The target was the HTH araC/xylS-type domain-containing protein from Robinsoniella sp. RHS.

Target sequence: MQDNLLLAICLKKCTIYPARDLEKIRLVPNVSEGISLITGLAESYCDKDEIRYNRYVEKLQNNEPLNRIFNIFSEPILEYTYQTLGLPSSNTDPYDIFCEKLKNQAHAMYRQNPVTSTNLSDRIKEYIQLNYANDVSIISLADTFNITPTYLSKEFHEKTGVKLIDYVSDVRILNAKRIMCENPDILIKDVTL

Starting minibinder sequence: HKTRRERIMEFIPLIKKMLLPLLLAVIINNGGGDDEEVREVARRAERILERLMRFKEEEMRRQ

The two are predicted to dock like this:
Amino acid sequence: MQDNLLLAICLKKCTIYPARDLEKIRLVPNVSEGISLITGLAESYCDKDEIRYNRYVEKLQNNEPLNRIFNIFSEPILEYTYQTLGLPSSNTDPYDIFCEKLKNQAHAMYRQNPVTSTNLSDRIKEYIQLNYANDVSIISLADTFNITPTYLSKEFHEKTGVKLIDYVSDVRILNAKRIMCENPDILIKDVTL
Amino acid sequence: HKTRRERIMEFIPLIKKMLLPLLLAVIINNGGGDDEEVREVARRAERILERLMRFKEEEMRRQ
């Protein structure tokens, strides 16, 4: 990949734009958030985390600065740049259609193991096992799994027989004991409860 | 249904199509690309693409 070439072509393209179009672009704020959303999207895709991936797509769809930037550059400018880079680019879709294609990528990729109501409690357990050291509150988990806190709490207790808060506490305690047993020279400050 | 290989090969261009407008917007807002902000955004874009390329290589090896 020639990322320095991509940057150089972008610079050349900017020097030949009409002043009116440059002024529209100068008024678009918060580009840094757009990069952070794309980073999260790519990482969740690589981690095969369909739930986080879909949440990032939703955030991208609702990011108005990125929508404006994409629509300004979506047609002749992007096509010229892709042709110059030698990339296959036959798609100049509007931003909303482009984001729908991103959703379809997640669905098609993760079809083997979809999150369903029948496996929700198992998925929550697995998430807690991986993330117990971070924020695993009911509000955070409900946001992660795209469900209401009331539904999450009810389904978890009905399917597992234990309350969510007790499960999180038990996971933290068990893993702290395991870490200490497996690494007797580990400093206490490195173990999270 | 597309194969896992075809899905991965489609995803990388989609990410590139999102990155290009952001790079252009940063360059235009910073006077043609001499700013450290432009270089930092370019470095972040390169790291994203490197992560995706490693992922592609791993998935292609599994098939």

Every structure and every verdict on binding here came from computation, not from experiment.

The first variant combined V41F and E59D in the binder's second helix, where Val41 packed against target Ile35 and Glu59 formed a salt bridge with target Lys48. Swapping in the pair left a far weaker predicted binder, with no reliable placement on the target. The ring may have crowded Ile35, or the shorter acid may have fallen short of Lys48.

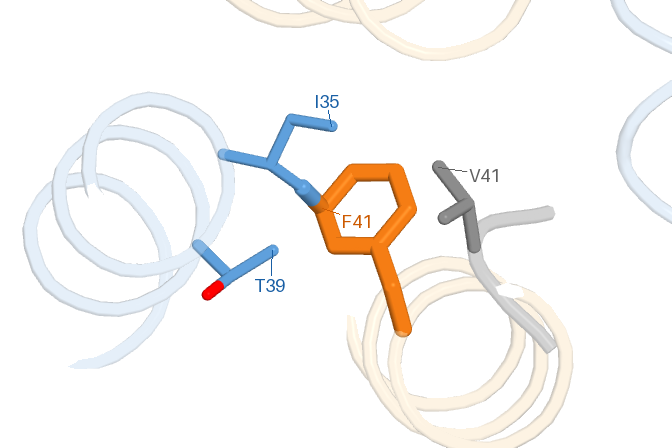
V41F beside target Ile35 and Thr39, with the old side chain gray, the new one orange and target residues blue. Each close-up shows one of several predicted models, with close polar atoms joined by dashes; only those that persist from model to model count as bonds in the text.

L24R replaced a first-helix leucine that lay against target Cys10 and Phe73. Predicted binding showed a large loss relative to the baseline, and the complex became uncertain. A charge was probably costly to bury on this nonpolar patch.

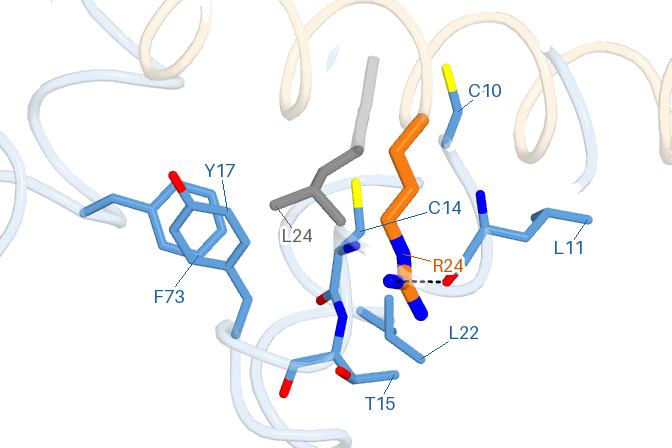
L24R among target Cys10, Cys14 and Phe73.

N29G removed a side chain that only grazed target Ile25, Arg26 and Val28. With this edit, the binder's modelled hold loosened sharply, leaving no dependable pose. Such light contacts did not explain the loss, though glycine may have destabilized the first helix.

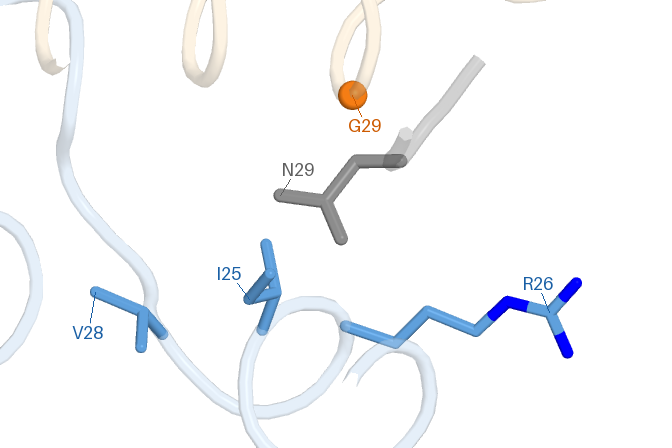
N29G laid onto the baseline pose, near target Ile25, Arg26 and Val28.

I48R changed a second-helix residue that rested on target Ile38 and Thr39. The edit was predicted to make the design bind far worse, and no convincing complex emerged. Arginine likely put a long, charged group where compact hydrophobic packing was needed.

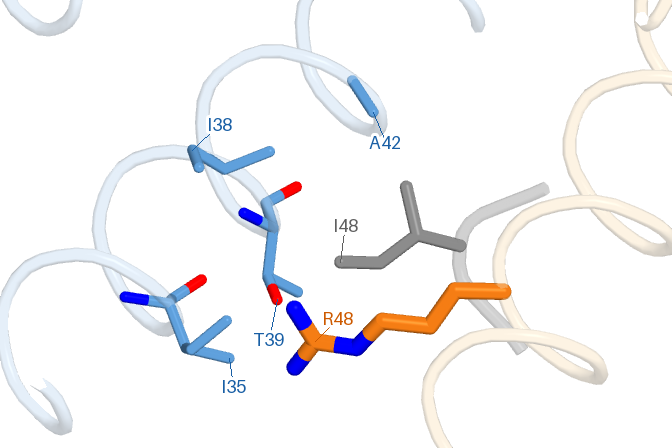
I48R laid onto the baseline pose, facing target Ile38 and Thr39.

I8V and L20F came together in the first helix, where Ile8 brushed target Tyr45 and Leu20 packed against target Leu78, Thr81 and Tyr82. When the binder carried both, its expected affinity fell steeply and its position became unclear. A rigid ring may have fitted poorly at position 20, but neither edit was tested alone.

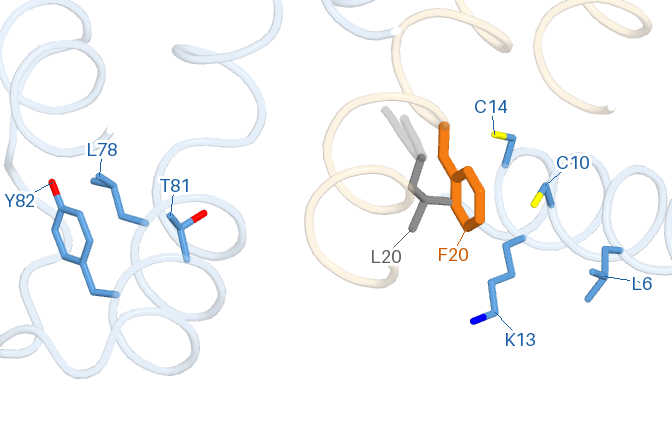
L20F near target Leu6, Leu78, Thr81 and Tyr82.

R7I and L24M altered binder Arg7, which touched target Ala108, and binder Leu24, which touched target Cys10 and Phe73. Introduced together, they improved predicted binding, and both were carried into the new baseline. Ile7 kept target Ala108 and added Met109, while Met24 kept both old partners and added target Lys13 and Cys14. Binder Leu23 also reached target Leu7, although binder Glu10 lost its hydrogen bond to target Gln105. Broader nonpolar packing was the likely reason, with methionine offering reach without the charge of L24R, but the credit could not be divided between the edits.

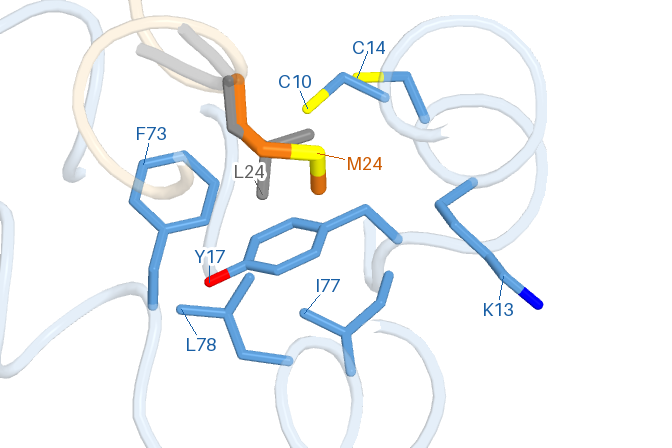
L24M among target Cys10, Lys13, Cys14 and Phe73.

E10K reversed the charge of binder Glu10, by now only in glancing contact with target Gln105. Swapping in lysine left a much weaker binder in the prediction, without a trustworthy pose. That faint contact did not account for the result; a shift in local charge balance was one possibility.

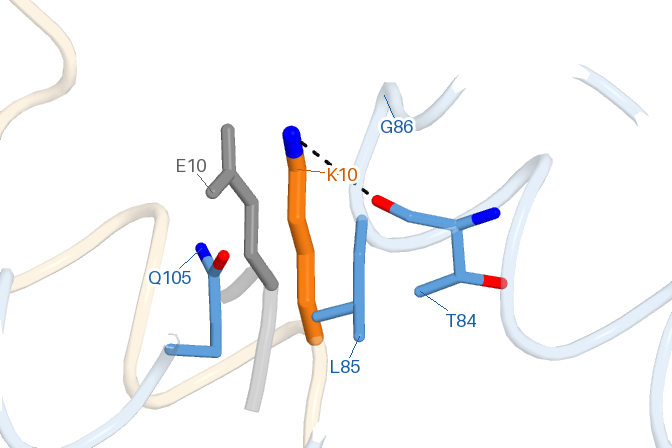
E10K near target Thr84, Leu85 and Gln105.

L20V was paired with R62Y. In this baseline, binder Leu20 lay against target Leu6 and Tyr82, and Arg62, in the binder's tail, sat near the like charge of target Lys48. Computed binding came out far below the baseline, and the binder could not be placed with confidence. Any relief of repulsion was apparently outweighed, perhaps because valine is shorter than leucine and less suited to a helix, though the tyrosine could also have been responsible.

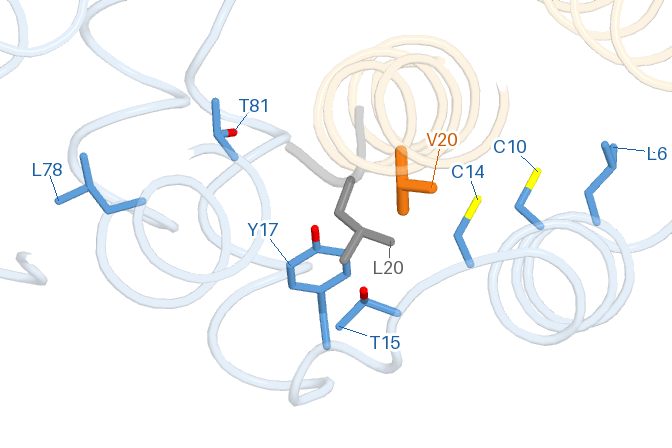
L20V near target Leu6, Cys10 and Leu78.

R51Y and F55M changed successive turns of the second helix. Arg51 touched target Cys46, and Phe55 sat among target Tyr45, Cys46, Lys48 and Met109. With both edits, the predicted hold slackened greatly, and no clear binding arrangement remained. Losing the well-surrounded phenyl ring was a plausible cause, but its effect could not be separated from that of R51Y.

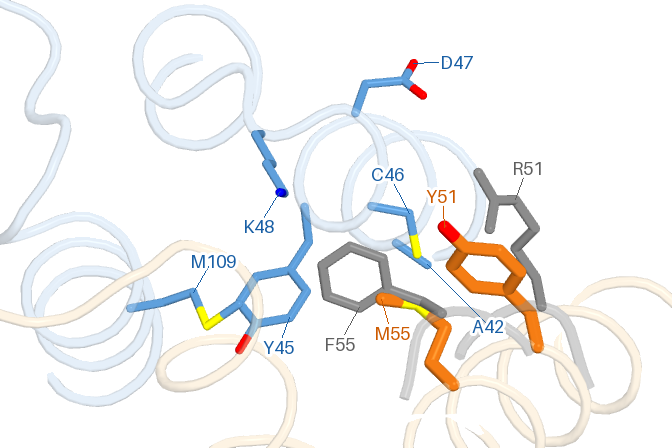
F55M and R51Y laid onto the baseline pose, by target Tyr45, Cys46, Lys48 and Met109.

I7M and R44M edited both helices. Binder Ile7 contacted target Ala108 and Met109, while binder Arg44 lay along target Ile35 and hydrogen-bonded to Ser36. The pair made the design bind far worse in the model, with no credible pose. Methionine could not reproduce arginine's hydrogen bond, which may have mattered, as may the change of shape at position 7.

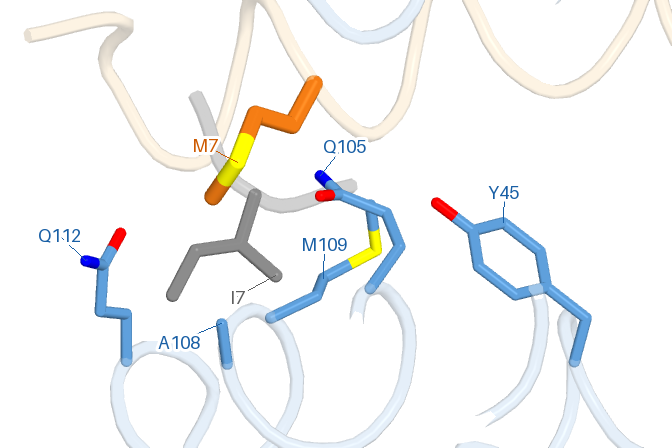
I7M near target Ala108, Met109 and Gln112.

M18E replaced a first-helix methionine nestled among target Ile38, Leu60, Phe98 and Leu102. Once the binder carried glutamate there, its predicted affinity dropped sharply and the interface was no longer well defined. This hydrophobic pocket probably offered nothing to compensate for stripping water from a carboxylate.

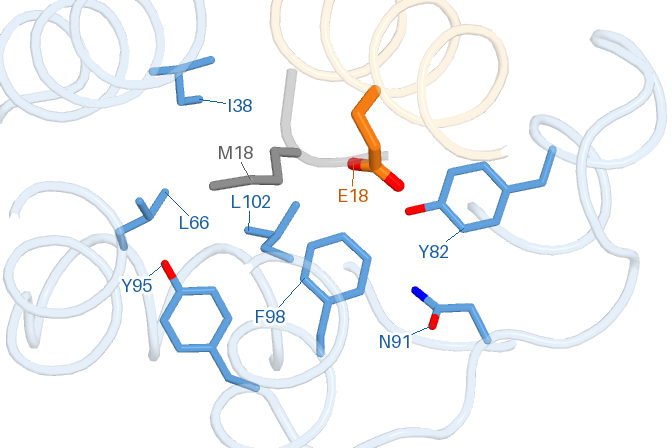
M18E laid onto the baseline pose, among target Ile38, Phe98 and Leu102.

K17R exchanged one basic residue for another where binder Lys17 touched target Asn91 and Phe98. The edit was roughly neutral for predicted binding and was not kept. Arg17 packed against target Phe70, Leu78, Tyr82 and Phe98 and hydrogen-bonded to Tyr82. The site seemed to accept either long, positive side chain, and the added contacts brought no evident benefit.

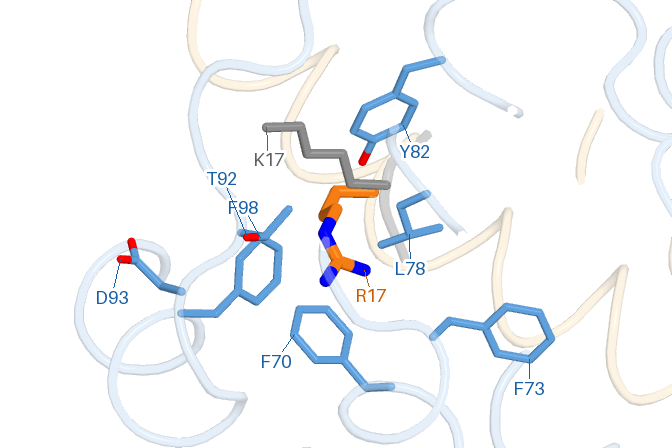
K17R among target Phe70, Leu78, Tyr82 and Phe98.

V41L enlarged binder Val41, which only skimmed target Ile35 in this baseline. Swapping in leucine left a far weaker predicted binder whose placement was uncertain. Together with the earlier variant containing V41F, this suggested that there was little room at position 41 despite its light contact.

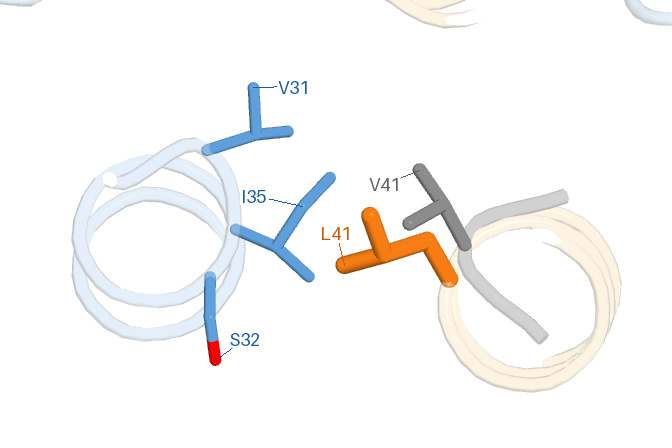
V41L laid onto the baseline pose, beside target Val31, Ser32 and Ile35.

L20M changed only the binder leucine lying against target Leu6 and Tyr82. Predicted binding showed a gain over the baseline, and the edit was carried forward. Met20 packed against target Leu6 and Cys10. Elsewhere, binder Ile7 reached target Gln112, and binder Asn29 hydrogen-bonded to the backbone of target Ile25 and leaned on Arg26, while binder Ile28 lost target Leu22. A flexible, unbranched side chain may have let the whole helix settle more favorably.

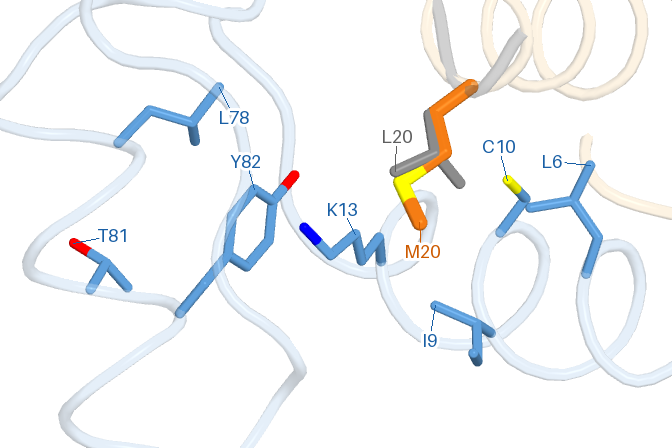
L20M near target Leu6, Cys10 and Tyr82.

I7Q put a polar side chain where binder Ile7 met target Ala108, Met109 and Gln112. With it, the modelled hold was essentially unchanged, and the baseline kept isoleucine. Gln7 still touched target Ala108, gave up Met109 and hydrogen-bonded to Gln112. The polar bond plausibly offset the lost packing, so this position did not appear to require a hydrophobic residue.

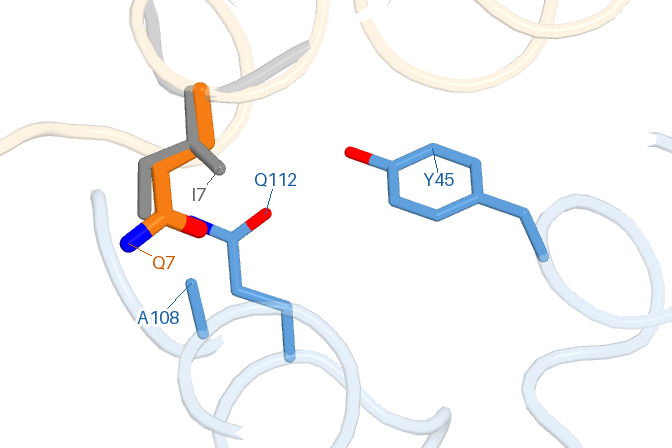
I7Q near target Tyr45, Ala108 and Gln112, with the old binder laid onto the new pose.

L19F and L52F placed a ring on each helix, where Leu19 had contacted target Leu6 and Ile38 and Leu52 had contacted target Ala42. These edits were computed to make the design bind much worse, and no reliable complex resulted. One or both rings probably overfilled space that leucine fitted.

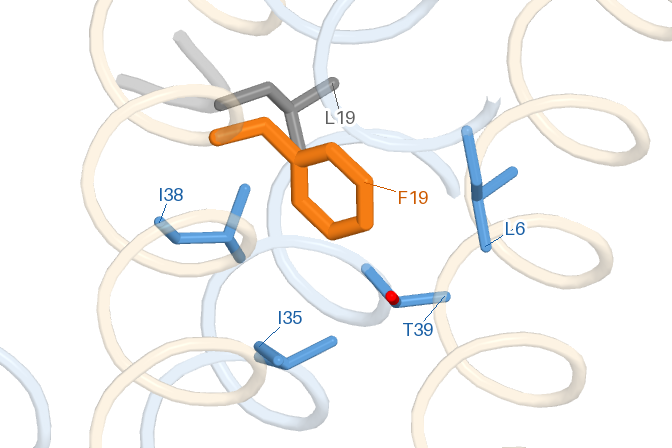
L19F beside target Leu6, Ile35 and Ile38.

A45I enlarged a second-helix alanine that scarcely reached target Leu6. When the binder carried it, expected affinity fell far below the baseline. Ile45 made no consistent target contact. Binder Met20 left target Leu6 and Cys10 for Leu87, and binder Leu23 also lost target Leu6. The extra bulk seemed to disturb the first helix's packing while adding none of its own.

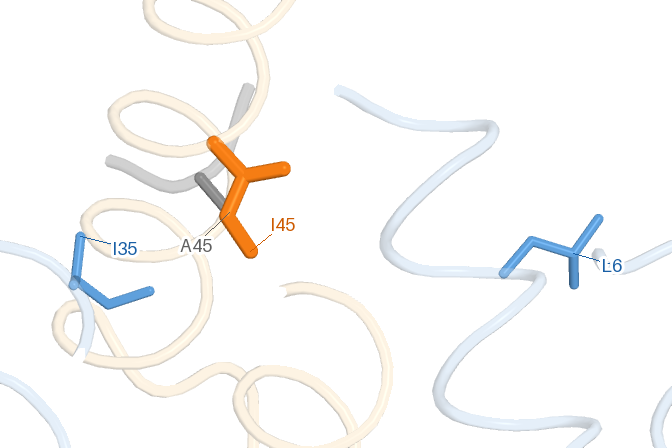
A45I near target Leu6 and Ile35.

The best design overall carried R7I, L20M and L24M. It was predicted to bind far better than the starting design, and its interface was modelled with confidence.

Final sequence: HKTRREIIMEFIPLIKKMLMPLLMAVIINNGGGDDEEVREVARRAERILERLMRFKEEEMRRQ

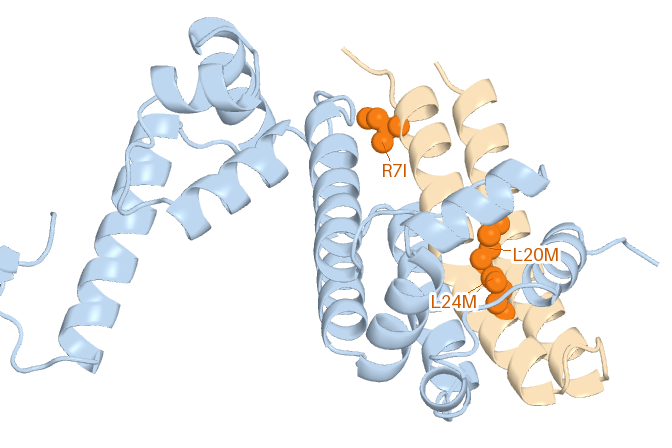
The final complex, with the target pale blue, the binder pale orange and the side chains changed by R7I, L20M and L24M as orange spheres.

The predictions favored a binder that laid a largely hydrophobic first helix across the target's helices. Binder Phe11, Leu14 and Met18 covered the region around target Tyr45, Phe98 and Leu102, while binder Pro21 and Leu22 met the surface around target Ile69. Binder Met20, Leu23, Met24, Ile27 and Ile28 lined the target stretch from Leu6 to Cys14. Flexible, nonpolar methionine did best at positions 20 and 24, although only L20M was shown to help alone. There was more latitude at position 7, which accepted isoleucine or glutamine, and at position 17, which accepted lysine or arginine.

On the second helix, the favored design kept small side chains at positions 41 and 45 and hydrophobic ones at 48, 52 and 55. It also held polar links from binder Asn29 to the backbone of target Ile25, from binder Arg44 to target Ser32 and Ser36, and from binder Glu59 to target Lys48, though the latter two positions were never edited alone. The predictions argued most directly against the charged residues tried at binder positions 18, 24 and 48, added bulk at 41 or 45, glycine at 29 and lysine at 10. Every variant that introduced phenylalanine also fared much worse, always alongside a second edit, so pliable aliphatic side chains had better support than new rings as a way to extend this interface.